The target surface covered by this binder is built largely from loops, where acidic side chains lie among aromatic rings and prolines. It belongs to a Knr4/Smi1-like domain-containing protein, and the binder is a helical miniprotein of 82 residues. All structures and outcomes here are computed, with no experimental measurement behind them.

Target sequence: MTTPPPLTRDMLELVFQPEELITTPESALDGVTHPDTRHVLATLGIPVRDNPWFDMAEGLDQRLRPVGDWDWDLSDRYEQVPPGAERWISLALIPYDDIAFDPGTGTVWCLPQDADIRLMNSSLRSFVHFLYLLETERPHYDVQMEDSDAEFEPEASQDRIEEAMRAVDPAALDNPQSSWYKVLTYMVDPEHHF

Starting binder: PSLGDEMWALYEALRRGSEKAVEEAARVFRPYGVDIEELVRIPPGLSLIERFRAMRRVLQGVRVSDAEEIREKYLEFMERLQ

Folding the sequences together gives this model.
């Protein structure tokens, strides 16, 4: 079988505390027309535990912030901006770059500081699934976990996570410039700067 | 390496440098939208996340089409500081 089981709230609670999984109330989801994305936001939750890769958007439990509400316009940075990108929803920073999702399709986009807009994940569900994968392996690669009984094996952990990521969302890793490769590199070379 | 990492290295070099170095960095980088005034005001001791946020503010006005030229100017500038 090449397709892993869908991400569930029970899976997330194996690695995150319930209060770390931020859900969005139905009253704030009017603009989210993609049903699977609504389910992720309303039921699975967005993990917000501290980590070295992502600065997750604040206030997801209250209000979704559209890109159009930012204090700068995408056309100021990019020559080519996808139609409707102003309606995308703020999700995170991954060192220096903005991450947003399309509420109509669930597609997650990376808005880099120094490159063209590119795919992050094919869906919000798979983005959250990747965060789950990184957390399940965290004792194996995070030097701040040195009190853990887990074997410190960052290269083997990197290989396992990359394989699992490809099984969950192969499109997220098709582009050699995918931001996920920066995350994977950090696991084995923490002195690498983004 | 990303522009964020390169501008962080510029920050570290300018913190140790002279007022002349800061003035020269402003002449070189401000035309590309790099906010040198924000850069030189960054306090020491930032966490990793705070560093990312700071560099995001410094680079907010930068166009992607200028990124390679900025990188070239950065490499030249840092070489002169040695």
């Amino acid at each position: 079988m090449t397709t892993p089981p869908p991400l569930t709230r029970d899976m997330l609670e194996l690695v995150f505390q319930p209060e770390e999984l931020i859900t969005t109330p139905e009253s704030a989801l009017d603009g989210v027309t993609h049903p699977d994305t609504r389910h992720v936001l309303a039921t699975l939750g967005i993990p917000v535990r501290d980590n070295p890769w992502f600065d997750m958007a604040e206030g997801l439990d209250q209000r979704l912030r559209p890109v159009g509400d930012w204090d700068w316009d995408l056309s100021d940075r990019y020559e080519q901006v996808p139609p409707g990108a102003e309606r995308w929803i703020s999700l995170a920073l991954i060192p220096y770059d903005d991450i947003a999702f399309d509420p109509g399709t669930g597609t997650v986009w990376c808005l880099p500081q120094d490159a063209d807009i590119r795919l992050m994940n094919s869906s919000l569900r798979s983005f959250v699934h990747f965060l789950y994968l990184l957390e399940t392996e965290r004792p194996h690669y995070d030097v701040q976990m040195e009190d853990s009984d887990a074997e410190f094996e960052p290269e083997a952990s990197q290989d396992r996570i990359e394989e699992a990521m490809r099984a969950v969302d192969p499109a997220a890793l098709d582009n050699p410039q995918s931001s996920w490769y920066k995350v994977l590199t950090y696991m084995v070379d923490p002195e690498h700067h983004f | 390496p990303s522009l964020g990492d390169e501008m962080w290295a510029l920050y570290e070099a300018l913190r140790r440098g002279s007022e002349k170095a800061v003035e020269e960095a402003a002449r070189v980088f401000r035309p590309y939208g790099v906010d040198i005034e924000e850069l030189v005001r960054i306090p020491p001791g930032l966490s990793l996340i705070e560093r990312f946020r700071a560099m995001r503010r410094v680079l907010q006005g930068v166009r992607v089409s200028d990124a390679e030229e900025i990188r070239e100017k950065y490499l030249e500038f840092m070489e002169r500081l040695q």

The binder's first helix lies against target Y96, D114, H193 and F194. Its fourth helix runs past target P52, D55 and D98, and the following loop and fifth helix meet target W72, R77 and D114.

In trial 1, R56Y/L59Q/Q60Y/V64N is predicted to bind much more weakly than the starting design. Binder Y56 keeps only a hydrogen bond to target D98, where arginine made a salt bridge. Binder N64 preserves the backbone hydrogen bond with target R77 but stops packing on D114, which also loses its salt bridge to binder R71. New hydrogen bonds from binder Y60 apparently cannot compensate.

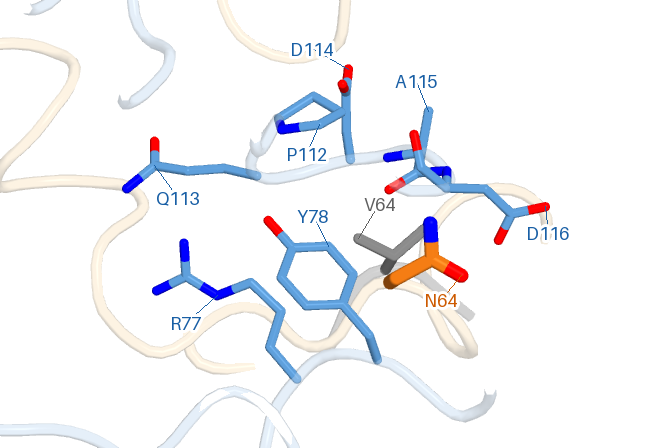
V64N beside target R77, Y78 and D114, with the old side chain gray, the new one orange and target residues blue. Only one of the repeated predictions is pictured each time, with dashes for its possible hydrogen bonds; the discussion ignores those that don't recur across predictions.

With M55F/L59N/V64M in trial 2, the modelled interface deteriorates sharply. All three binder positions loosen: 55 from target Y96, 59 from Q113, and 64 from its niche among R77, Y78, D114 and A115. The longer methionine may not fit where valine sits.

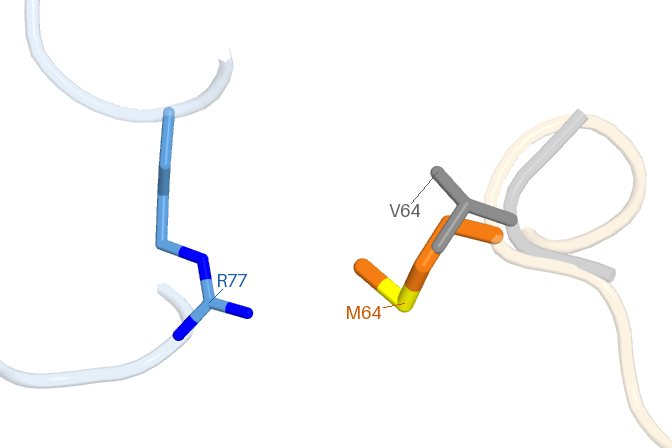
V64M near target R77, with the old binder superposed on the new pose.

Trial 3, L48Y/F52L/Q60H/S65N, is expected to hurt badly. No reliable binding pose emerges, so we can reason only from the old contacts. Binder F52 lies against target P95, Y96 and F194, and leucine offers less surface to these rings.

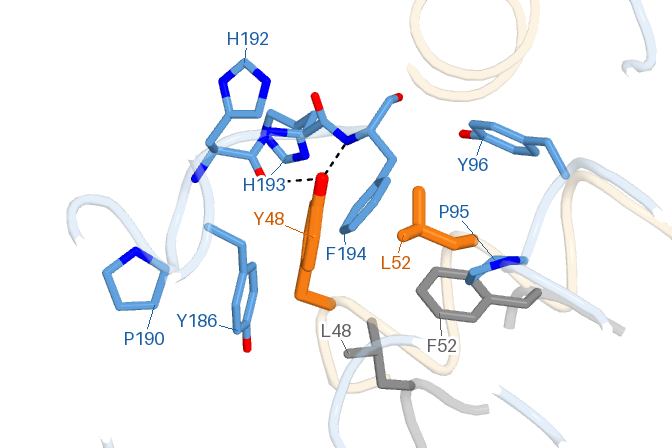
F52L and L48Y with target P95, Y96 and F194.

Predicted affinity decreases steeply in trial 4, R53S/R56N/V64L. Binder L64 stays in its niche, exchanging target Y78 for D116. The fourth helix, however, loses its salt bridges to target D55 and D98, and the neutral hydrogen bonds of binder N56 are probably a poor substitute.

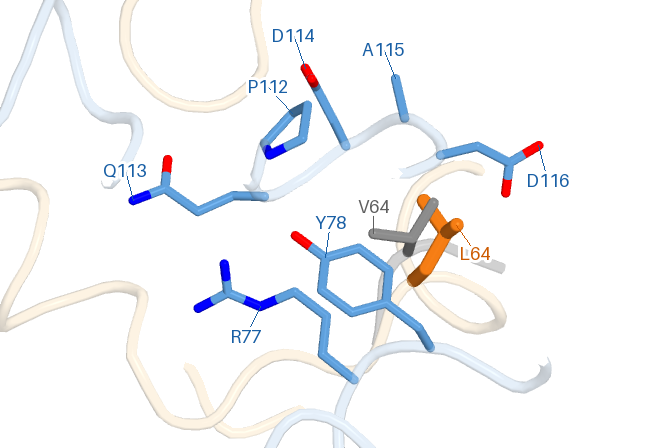
V64L among target R77, Y78, D114 and D116.

Trial 5 introduces D5S/R63Y/V64A and is predicted to bind far more weakly, with no dependable pose. Binder D5 normally hydrogen-bonds to target Y96 and the F194 backbone, while binder R63 bonds to the backbone of target S75 and D76. Changing both while shrinking the valine may loosen separate anchors at once.

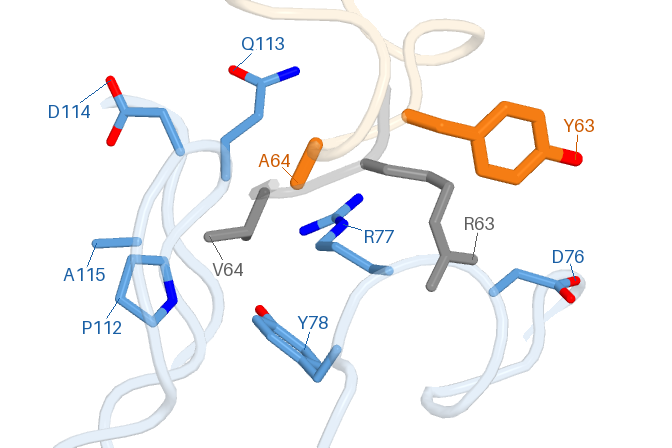
V64A and R63Y near target D76, R77 and Y78.

For F52L/L59E/V64L, trial 6, the modelled interface deteriorates severely. The binder's placement is uncertain, but these mutations alter three nonpolar contacts, including that of binder L59 with target Q113, and add negative charge near an acidic surface.

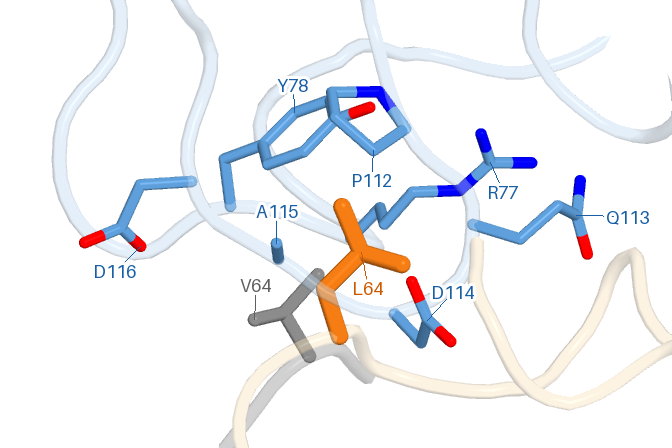
V64L near target R77 and D114, with the variant superposed on the earlier pose.

In trial 7, D5Q/L59A/V64I is expected to hurt greatly, again leaving no trustworthy pose. Alanine shortens the binder's reach toward target Q113, and glutamine may be too long to reproduce the hydrogen bonds of binder D5.

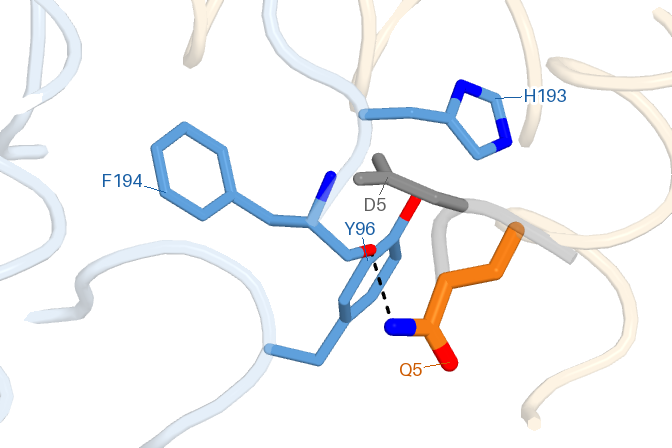
D5Q beside target Y96, H193 and F194.

Trial 8 combines L3A/R53N/R56M/V64L, and predicted affinity decreases markedly. The complex cannot be modelled with confidence. As in trial 4, the arginines facing target D55 and D98 are gone, and the binder also gives up the leucine resting on target D114.

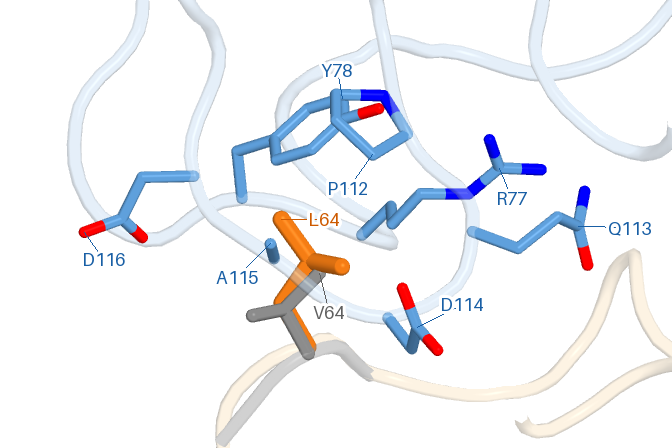
V64L near target Y78 and A115, with the variant overlaid on the earlier pose.

G4K/F52V/M55F, together with Q60Y, makes trial 9, which is predicted to bind much more weakly and finds no convincing pose. Binder F52 and M55 both pack on target Y96, so shrinking one and stiffening the other could spoil their joint fit around that ring.

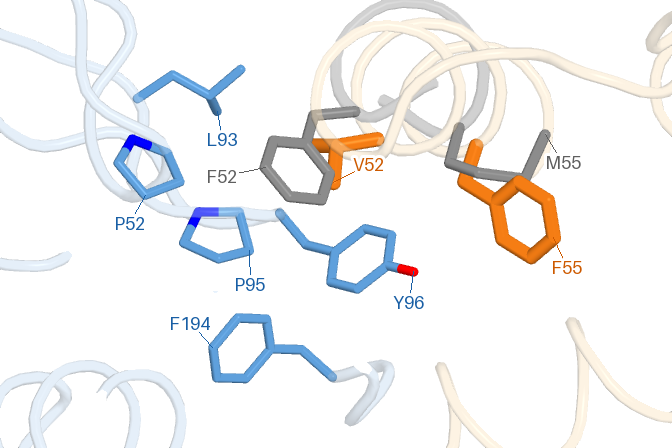
F52V and M55F with target P95, Y96 and F194.

The modelled interface deteriorates in trial 10, F52Q/M55G/R56K, though less drastically. Binder K56 keeps the salt bridge to target D98. Target Y96, however, loses its packing against binder positions 52 and 55 and its hydrogen bond to binder D5, which plausibly explains the decline. Glycine may also destabilize the helix.

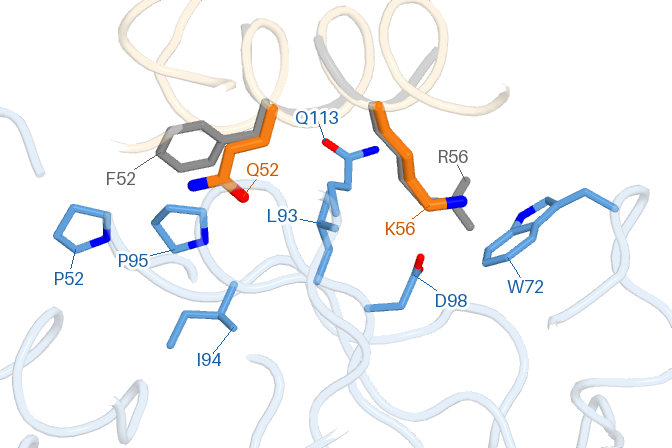
R56K and F52Q near target L93, P95 and D98.

Trial 11, P1Q/D5E/Q60R/V64I, is expected to hurt. Binder R60 gains a salt bridge with target D71, and binder I64 keeps the valine's contacts. Binder E5, one carbon longer than aspartate, loses the hydrogen bonds to target Y96 and F194, a loss that may outweigh the new charge pair.

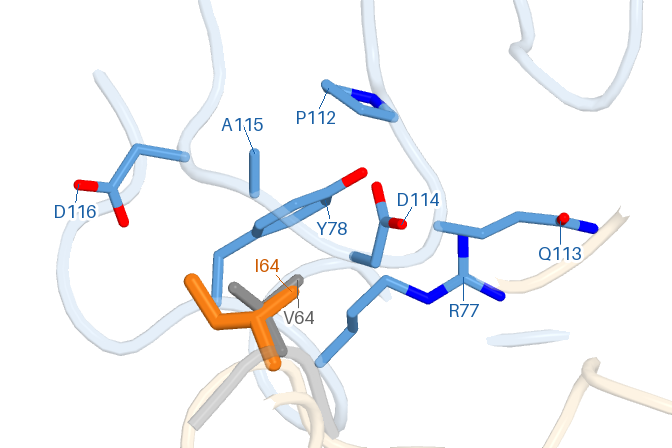
V64I among target R77, Y78, D114 and D116.

With D5W/R53L/Q60F/V64L in trial 12, predicted affinity decreases sharply, and the pose is unresolved. Greasy side chains replace the binder's polar partners for target Y96 and D55. Added hydrophobic bulk seems unable to stand in for these interactions.

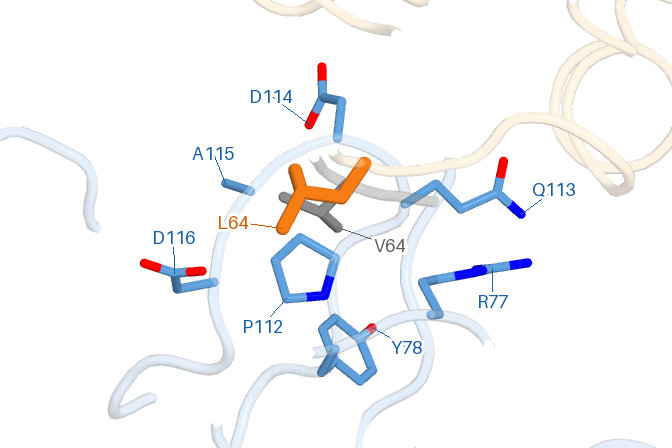
V64L beside target R77, D114 and A115.

Trial 13, D5E/E6L/R53D/Q60E, is predicted to bind far more weakly. Binder D53 now sits near target D55, and binder E60 near target D71. Repulsion at both places is the likely cause, despite a new salt bridge from binder E5 to target K182.

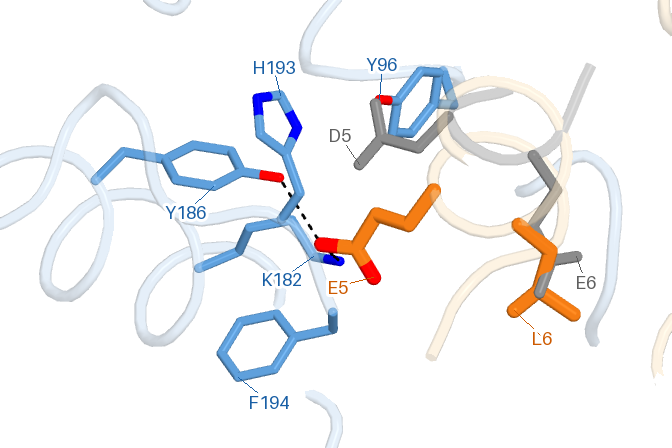
D5E and E6L near target Y96, K182 and F194.

In trial 14, D5E/I49L/R71Q, the modelled interface deteriorates. Binder E5 retains only its packing on target H193, and binder Q71 drops the salt bridge with target D114. Either loss could matter, as could the shift of binder position 49 from target D55 to P52. The starting design remains the best design so far.

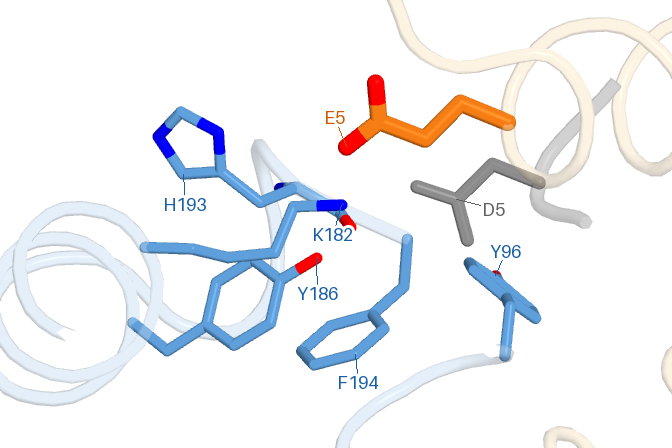
D5E with target Y96, H193 and F194.

Trial 15, P1M/L39M/Q60R/S65K, is predicted to bind more tightly. Binder R60 still packs on target W72 and adds a salt bridge to D71, while binder K65 settles against target E79. Neither methionine makes steady target contact, and binder L48 and R63 each lose an interaction. Unlike trial 11, this variant pairs Q60R with intact binder D5 and V64. Better charge matching is a reasonable explanation, though no mutation is isolated. All four carry forward in the best design so far.

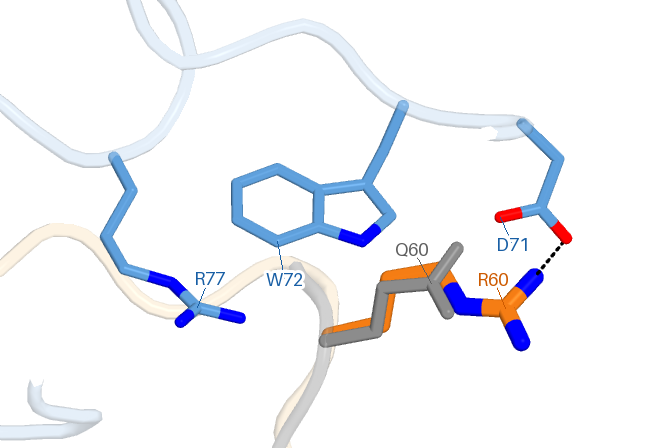
Q60R beside target D71, W72 and R77.

Adding G4N/D5E/V64A/K65I to that design in trial 16 is expected to hurt substantially. Binder N4 gains a hydrogen bond to target Q113, but binder E5 trades its bonds with target Y96 and F194 for one with H192. Binder A64 keeps its backbone bond to target R77 without packing on that residue, and binder I65 touches target E79 with no charge to offer. These losses probably add up, and the variant is set aside.

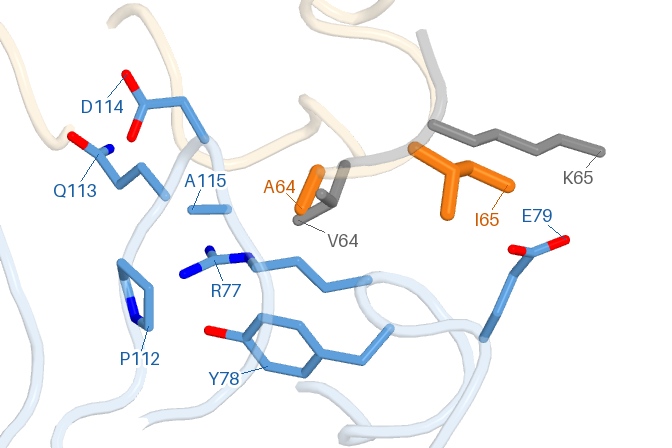
V64A and K65I near target R77, Y78 and E79.

In trial 17, I49K/E72R/L75R, predicted affinity increases over the trial 15 design. Binder I49 merely packed on target D55, whereas the lysine forms a salt bridge with target D50, hydrogen-bonds to the N51 and F54 backbone, and packs on P52. Binder R63 also gains a salt bridge with target E79. Binder R72 and R75 make no steady target contact but might contribute long-range attraction, so the credit cannot go to lysine alone. All three mutations are kept.

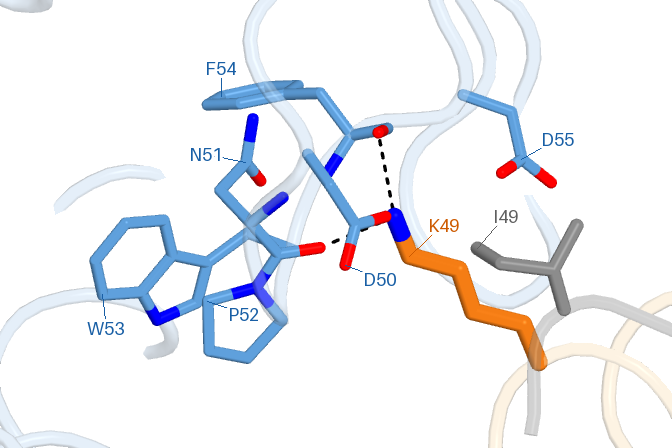
I49K with target D50, N51, P52 and F54.

This is the best design overall, differing from the start by P1M/L39M/I49K/Q60R/S65K/E72R/L75R, and its interface is predicted with confidence.

Final binder: MSLGDEMWALYEALRRGSEKAVEEAARVFRPYGVDIEEMVRIPPGLSLKERFRAMRRVLRGVRVKDAEEIRRKYREFMERLQ

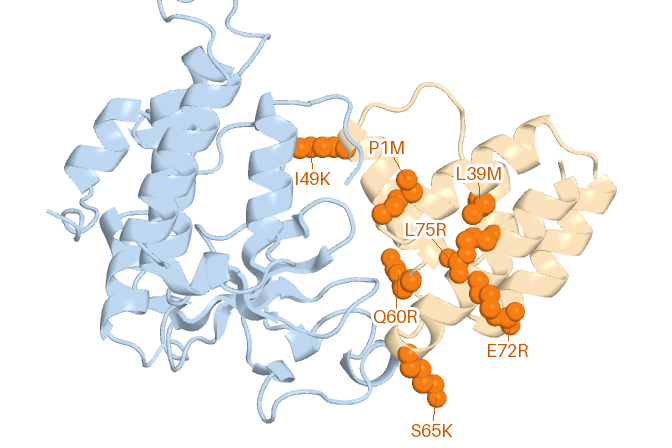
The final complex, with the target pale blue, the binder pale orange and mutated side chains as orange spheres.

The predictions favor a binder that meets this target's acidic residues with long, positive side chains. Binder K49 faces target D50, binder R53 and R56 face target D55 and D98, and binder R60 faces target D71. Binder R63 and K65 meet target E79, and binder R71 pairs with target D114.

They also favor retaining the close-fitting residues: the binder's aromatic F52 and flexible M55 on target Y96, its L59 on target Q113, its short D5 hydrogen-bonding to target Y96 and F194, and its compact V64 between target R77 and A115. Every variant altering one of these fares worse, although always alongside other mutations, so their individual importance is an inference. The changes to avoid, on this computed evidence, are acids at binder positions 53 and 60, neutral replacements for the salt-bridging arginines, and resized side chains at positions 5, 52 and 64.